# Mutating a minibinder against an ABM domain-containing protein

The target was an ABM domain-containing protein from Pseudomonadota, possibly a single domain of it.

Target sequence: MIIRSAVLEGEVPEADRAHFDRQMRETVLPAIRRYPGIRDVKLRWAAEQEAGAPPVYVVFDLHFDSLEAMHQALASEIRQEVRQQLGTIMPLFQGRVYHLVMSQDA

Starting minibinder: NKENPLVVTVTHEGKDYEMIAFLEDGRFKIEVSEELEKLQREHGDEADRAVWAAARKAYLEIKKRQ

Structure prediction before any mutation:
Amino acid sequence: MIIRSAVLEGEVPEADRAHFDRQMRETVLPAIRRYPGIRDVKLRWAAEQEAGAPPVYVVFDLHFDSLEAMHQALASEIRQEVRQQLGTIMPLFQGRVYHLVMSQDA
Amino acid sequence: NKENPLVVTVTHEGKDYEMIAFLEDGRFKIEVSEELEKLQREHGDEADRAVWAAARKAYLEIKKRQ
């Protein structure tokens, strides 16, 4: 099992926070669920932050059977739809985004 | 109906690409050029981060003008 995590490290200004969170939950997440070959996607919201740890805001965890399945999904037209959505949403986010691609043991 | 349109340059590896940032019904939106979309398909996350960084600067500029 391959897990691709998109880590959003930073913050959303208070005035934009409700809209940002809603768009992630109600627009971006459902579109990602339509990626070809995707097994699951979860949103994990920061609940508590350890002193000295990176200030993670939210993480998307995308589950695939293989690296090949992941790459096919990321080359899809659904990916372009998600890109368009993120182009309007990510400007509200102050921070950085990075990805971790990991193999999960059974 | 595009409100407050702004032409934005995204530079990647010494080459310039364009997008339009604007408001529509009070919401920030972008329209990437055909060449910029091709860049995103070819360079994935790196290109996306460049687009998002430029889009954020445009967003703050549009908000400032209101």

All structures and binding changes came from a model's prediction of each variant's interface, and none was measured.

## Design 1: tyrosine in place of Arg41, histidine in place of Arg56

In the binder's first helix, Arg41 formed a salt bridge with target Glu77 and lay against Gln80. In its second, Arg56 hydrogen-bonded to the backbone of target Pro91 and touched Pro91, Phe93 and Gln94. Predicted binding was much weaker, so the starting design remained the running best. The model could not place the binder reliably, and neither mutation could be blamed alone.

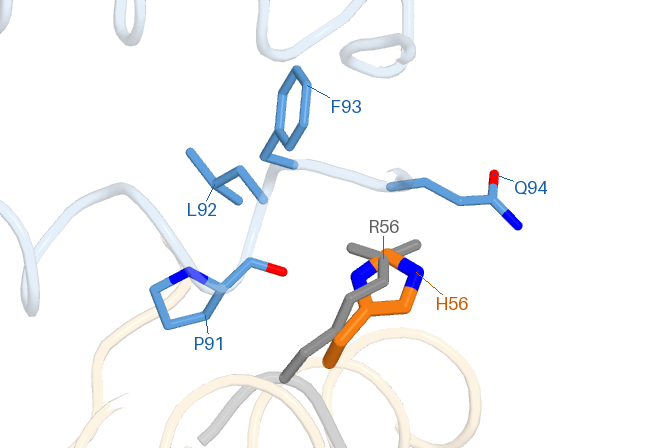
Histidine (orange) in place of Arg56 (gray), with target Pro91, Leu92, Phe93 and Gln94 (blue). The close-ups each come from a single predicted structure, whose polar contacts are dashed; the text goes by what most predictions agree on, which may be fewer bonds.

## Design 2: alanine in place of Arg27, threonine in place of Ile30

On the binder's third strand, Arg27 rested against target His19, and Ile30 against target Gly87. The pair weakened predicted binding and was dropped. Neither new residue kept a steady hold on the target, probably because the smaller side chains fell short.

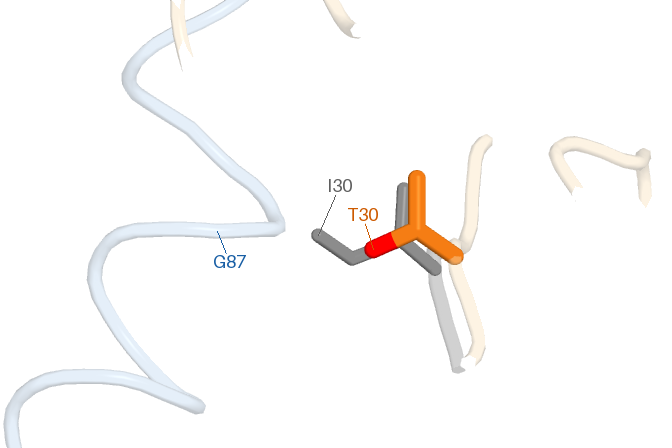
Threonine in place of Ile30, with target Gly87.

## Design 3: leucine in place of Arg56

Binder Arg56, which touched target Pro91, Phe93 and Gln94, now changed alone. Binding was predicted to be far weaker, and arginine stayed. No dependable arrangement of the complex emerged. Leucine's side chain cannot donate a hydrogen bond, so losing the link to the target backbone was a likely cause.

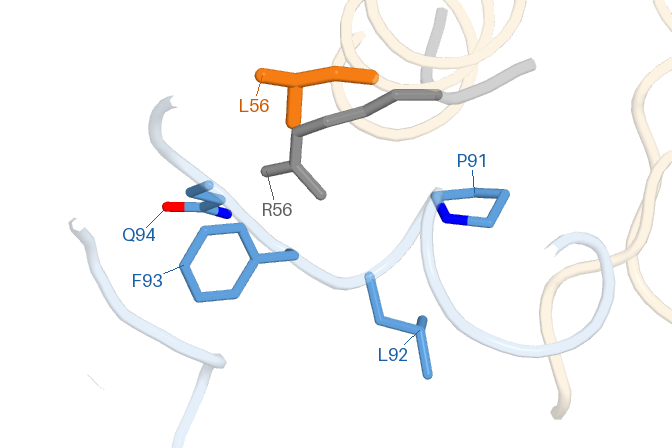
Leucine in place of Arg56, with target Pro91, Leu92, Phe93 and Gln94.

## Design 4: leucine in place of Lys29

Lys29, on the binder's third strand, leaned on target Thr88. This mutation gave much weaker predicted binding and was discarded. Leucine still touched Thr88, so the contacts did not explain the loss.

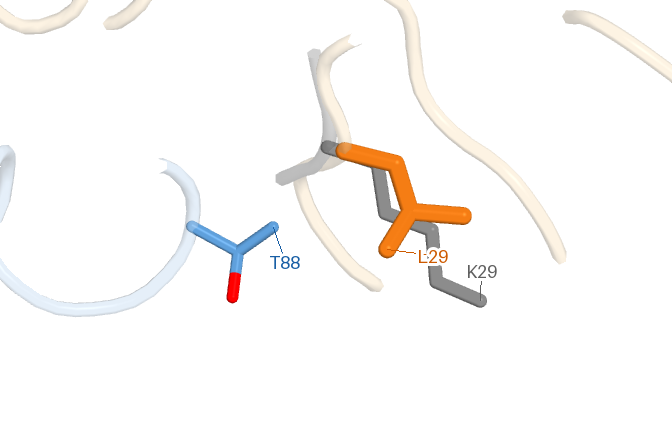
Leucine in place of Lys29, with target Thr88.

## Design 5: phenylalanine in place of Gln40

Gln40, in the binder's first helix, lay against target Arg83 and hydrogen-bonded to it through its own backbone. Predicted binding became far weaker, leaving the running best unchanged. The binder's position was uncertain. A backbone bond needs no particular side chain, so the trouble may have been the ring's bulk.

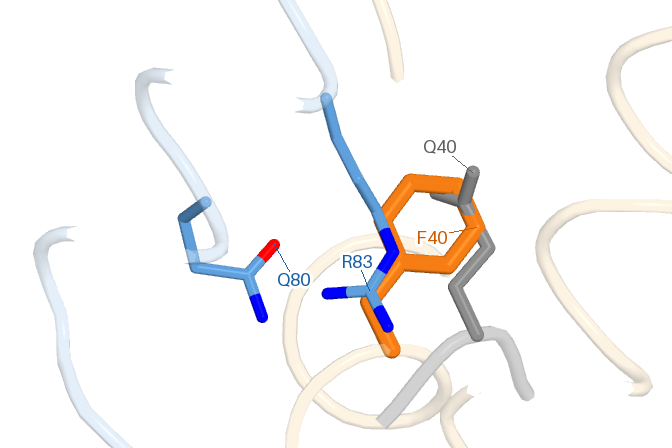
Phenylalanine in place of Gln40, with target Gln80 and Arg83.

## Design 6: glutamine in place of Arg41, methionine in place of Arg49

Binder Arg41 paired with target Glu77, while Arg49, in the binder's second helix, only grazed target Val97 and His99. With predicted binding much weaker, neither mutation was kept. Met49 settled against Val97, but Gln41 lost the salt bridge and merely brushed target Gln80 and Arg83. The missing charge pair may have mattered, though the mutations were not separated.

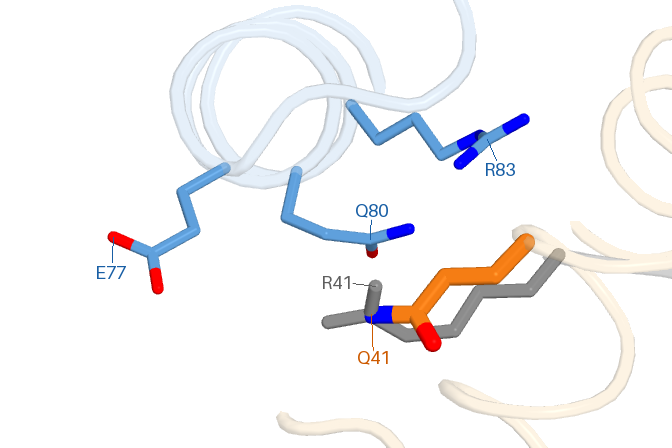
Glutamine in place of Arg41, with target Glu77, Gln80 and Arg83.

## Design 7: phenylalanine in place of His12, lysine in place of Asp25

Neither His12, on the binder's first strand, nor Asp25, in one of its loops, touched the target consistently. Predicted binding was stronger, and this became the running best. The new residues made no steady target contact either. An effect on the binder's fold or overall charge was possible, but the contacts offered no explanation.

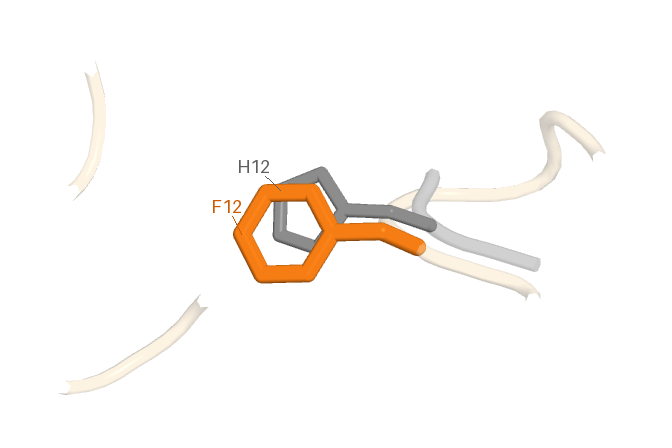
Phenylalanine in place of His12, with no target residue near enough to show.

## Design 8: phenylalanine in place of Trp52

Trp52, in the binder's second helix, covered target Leu86, Met90 and Val97. The change made predicted binding weaker, so design 7 stood. Phe52 touched target Leu86 and Gly87 but not Met90 or Val97, and binder Ala55 lost contact with target Pro91. The smaller ring probably filled this hydrophobic patch less completely.

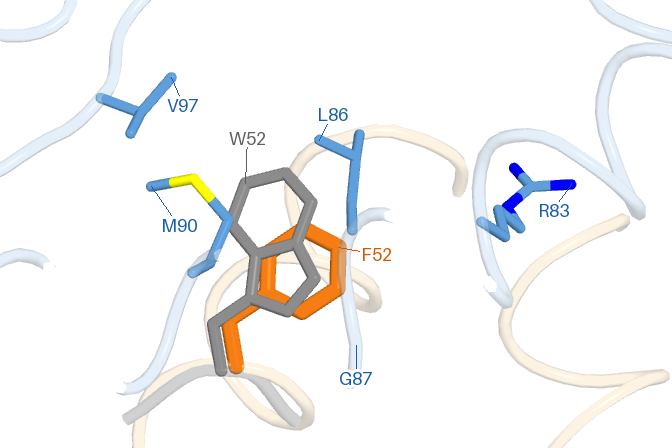
Phenylalanine in place of Trp52, with target Arg83, Leu86, Gly87, Met90 and Val97.

## Design 9: serine in place of Glu37, tyrosine in place of Arg56

Glu37, in the binder's first helix, hydrogen-bonded to target Gln80, and binder Arg56 to the backbone of target Pro91. Much weaker predicted binding ruled the pair out. The model found no trustworthy placement. Given design 3, losing Arg56 may have been enough, while the serine's share remained unknown.

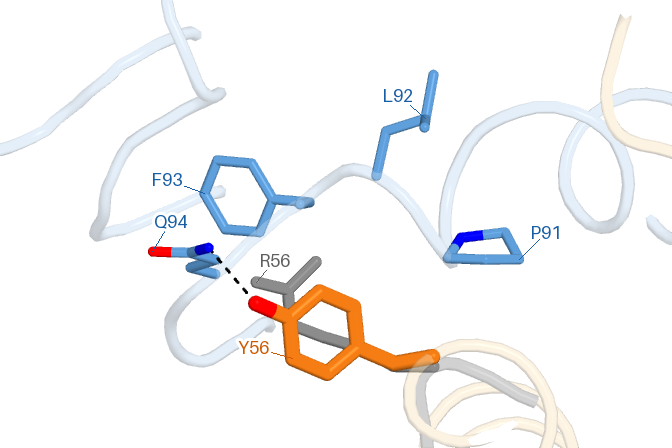
Tyrosine in place of Arg56, with target Pro91, Leu92, Phe93 and Gln94.

## Design 10: methionine in place of Lys29

Binder Lys29 sat against target Thr88. Predicted binding came out far weaker than for design 7, and lysine was retained. Met29 kept that contact and binder Phe28 also reached Thr88, while binder Arg56 lost target Phe93. Both hydrophobic replacements had fared badly, suggesting that lysine's charge or polarity mattered.

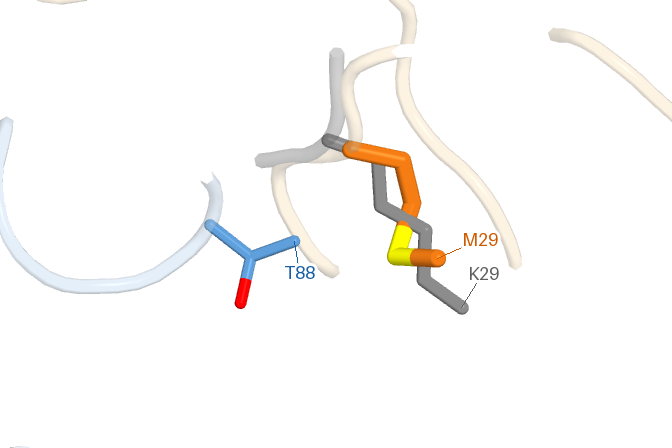
Methionine in place of Lys29, with target Thr88.

## Design 11: leucine in place of Pro5, proline in place of Val7

Binder Pro5, in a loop, and Val7, on the first strand, had no lasting target contact. Together the mutations made predicted binding stronger, and they joined those of design 7 in the running best. Leu5 and Pro7 also stayed off the interface, so contacts left the gain unexplained. Moving the proline may have altered the local backbone.

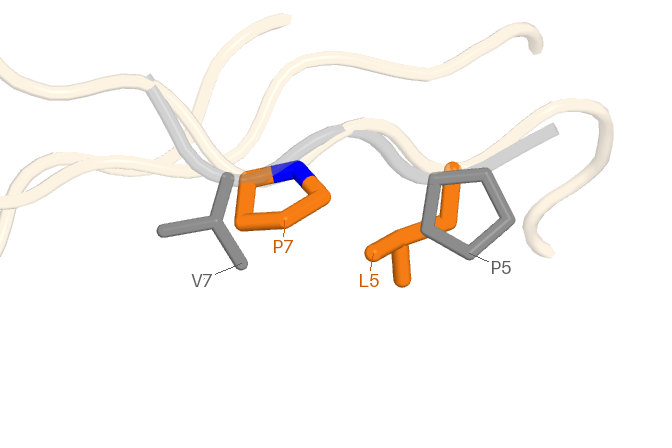
Leucine in place of Pro5 and proline in place of Val7, with no target residue near enough to show.

## Design 12: asparagine in place of Ile30, phenylalanine in place of Arg41

Binder Ile30 covered target Gly87, and binder Arg41 engaged target Glu77 and Gln80. The prediction was for much weaker binding, so design 11 remained the running best. The complex could not be modelled with confidence. Removing a nonpolar contact, a salt bridge or both could have been responsible.

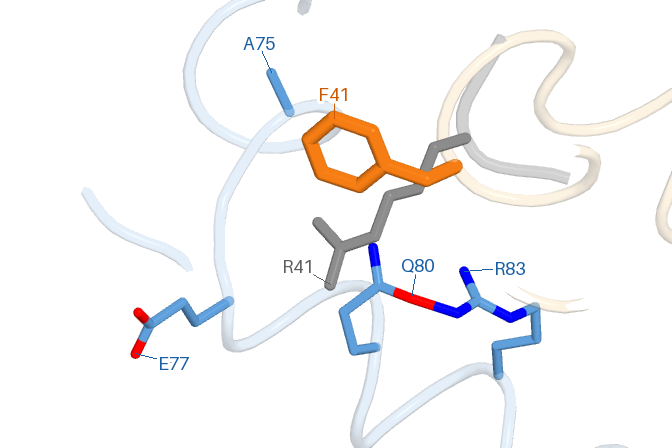
Phenylalanine in place of Arg41, with target Ala75, Glu77, Gln80 and Arg83.

## Design 13: leucine in place of Phe28

Phe28, on the binder's third strand, pressed against target Pro91. Predicted binding grew stronger, and the mutation entered the running best. Leu28 kept the Pro91 contact, binder Arg56 gained a hydrogen bond to the backbone of target Leu92, and binder Lys29 left target Thr88. The smaller hydrophobic side chain may have let the binder settle more favorably around Pro91.

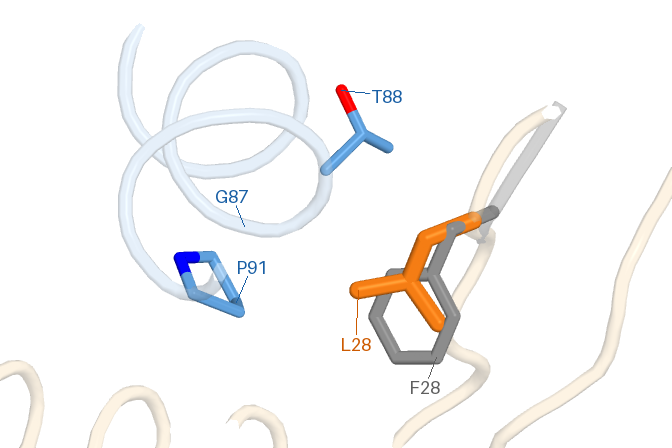
Leucine in place of Phe28, with target Gly87, Thr88 and Pro91.

## Design 14: lysine in place of Arg27, glutamate in place of Arg41

In the running best, binder Arg27 touched and hydrogen-bonded to target His19, and binder Arg41 paired with target Glu77. Predicted binding was weaker, and both arginines stayed. Lys27 touched His19 without the hydrogen bond, while Glu41 lost the salt bridge and only skimmed target Gln80 and Arg83. Either loss could have contributed.

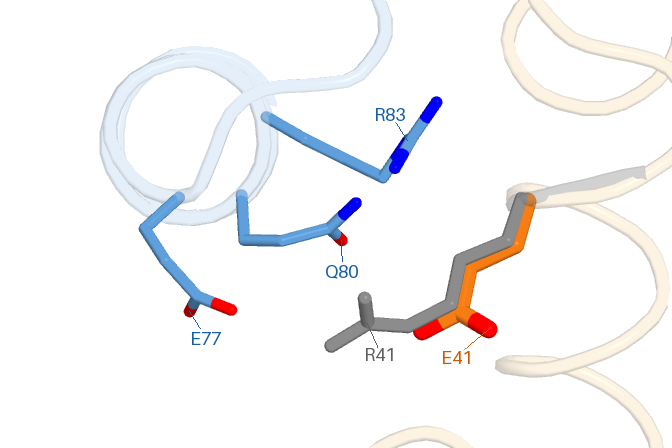
Glutamate in place of Arg41, with target Glu77, Gln80 and Arg83.

## Design 15: asparagine in place of Asp45, arginine in place of Lys63

In the binder's second helix, Asp45 formed salt bridges with target Arg4 and Arg79 and hydrogen-bonded to target His99, while Lys63 grazed target Asp16. Far weaker predicted binding followed, and the pair was set aside. Asn45 hydrogen-bonded to Arg79 and His99 but made no salt bridges, and binder Asp48 lost its own bridge to Arg79. Arg63 still only grazed Asp16, making the lost negative charge the likelier cause.

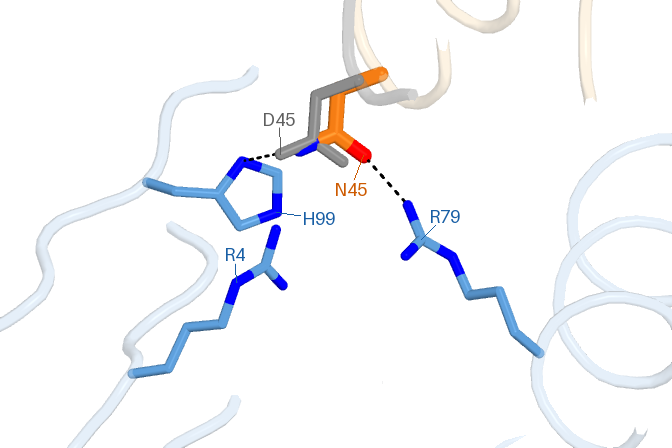
Asparagine in place of Asp45, with target Arg4, Arg79 and His99.

## Design 16: methionine in place of Trp52

Binder Trp52 lay on target Leu86 and Met90 in the running best. Predicted binding was much weaker, and tryptophan was kept. Met52 reached only Met90. Binder Tyr59 gained contact with target Pro91, but binder Ile30 left target Gly87, binder Asp45 no longer rested on target His99, and binder Arg56 lost its bond to target Leu92. As with design 8, this suggested that tryptophan's broad ring helped seat the wider interface.

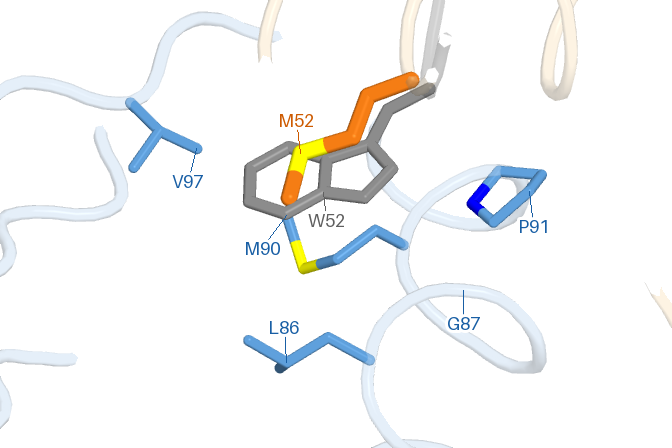
Methionine in place of Trp52, with target Leu86, Gly87, Met90, Pro91 and Val97.

## The overall best

Design 13 finished best, with much stronger predicted binding than the start and a confidently modelled interface. Its new residues were Leu5, Pro7, Phe12, Lys25 and Leu28.

Final sequence: NKENLLPVTVTFEGKDYEMIAFLEKGRLKIEVSEELEKLQREHGDEADRAVWAAARKAYLEIKKRQ

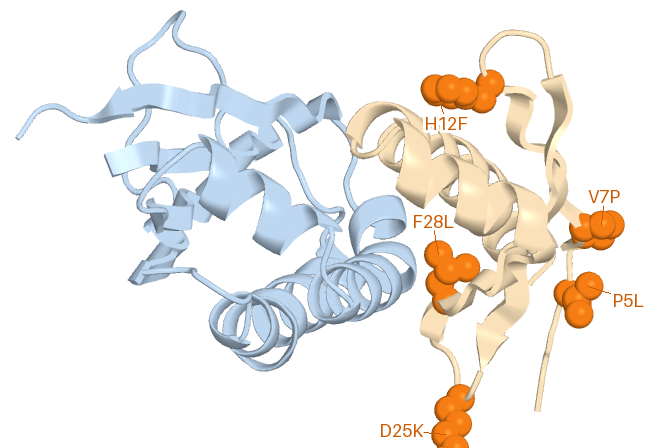
The final complex, with the target pale blue, the binder pale orange and the side chains that differ from the start as orange spheres.

## What this target wants from a binder

The predictions favored a hydrophobic center, with tryptophan at binder position 52 over target Leu86 and Met90, and isoleucine at 30 over target Gly87. Beside target Pro91, which binder Ala55 also touched, they preferred leucine to phenylalanine at 28.

Around that center they favored charged side chains, including arginine at 56 to bond with the target backbone at Pro91 and Leu92. Binder Asp45 faced target Arg4 and Arg79, binder Arg41 paired with target Glu77, and binder Arg27 bonded to target His19, although these were only mutated alongside other positions. Binder Asp48 (with target Arg79 and Arg83) and binder Tyr59 (with target Asp16 and Leu92) also formed part of the interface but were never varied.

The predictions argued against shrinking binder Trp52, replacing Arg56, putting phenylalanine at 40, making 29 hydrophobic and, less certainly, removing the charges at 41 and 45. They also rewarded paired mutations away from the interface, for reasons the contacts did not reveal.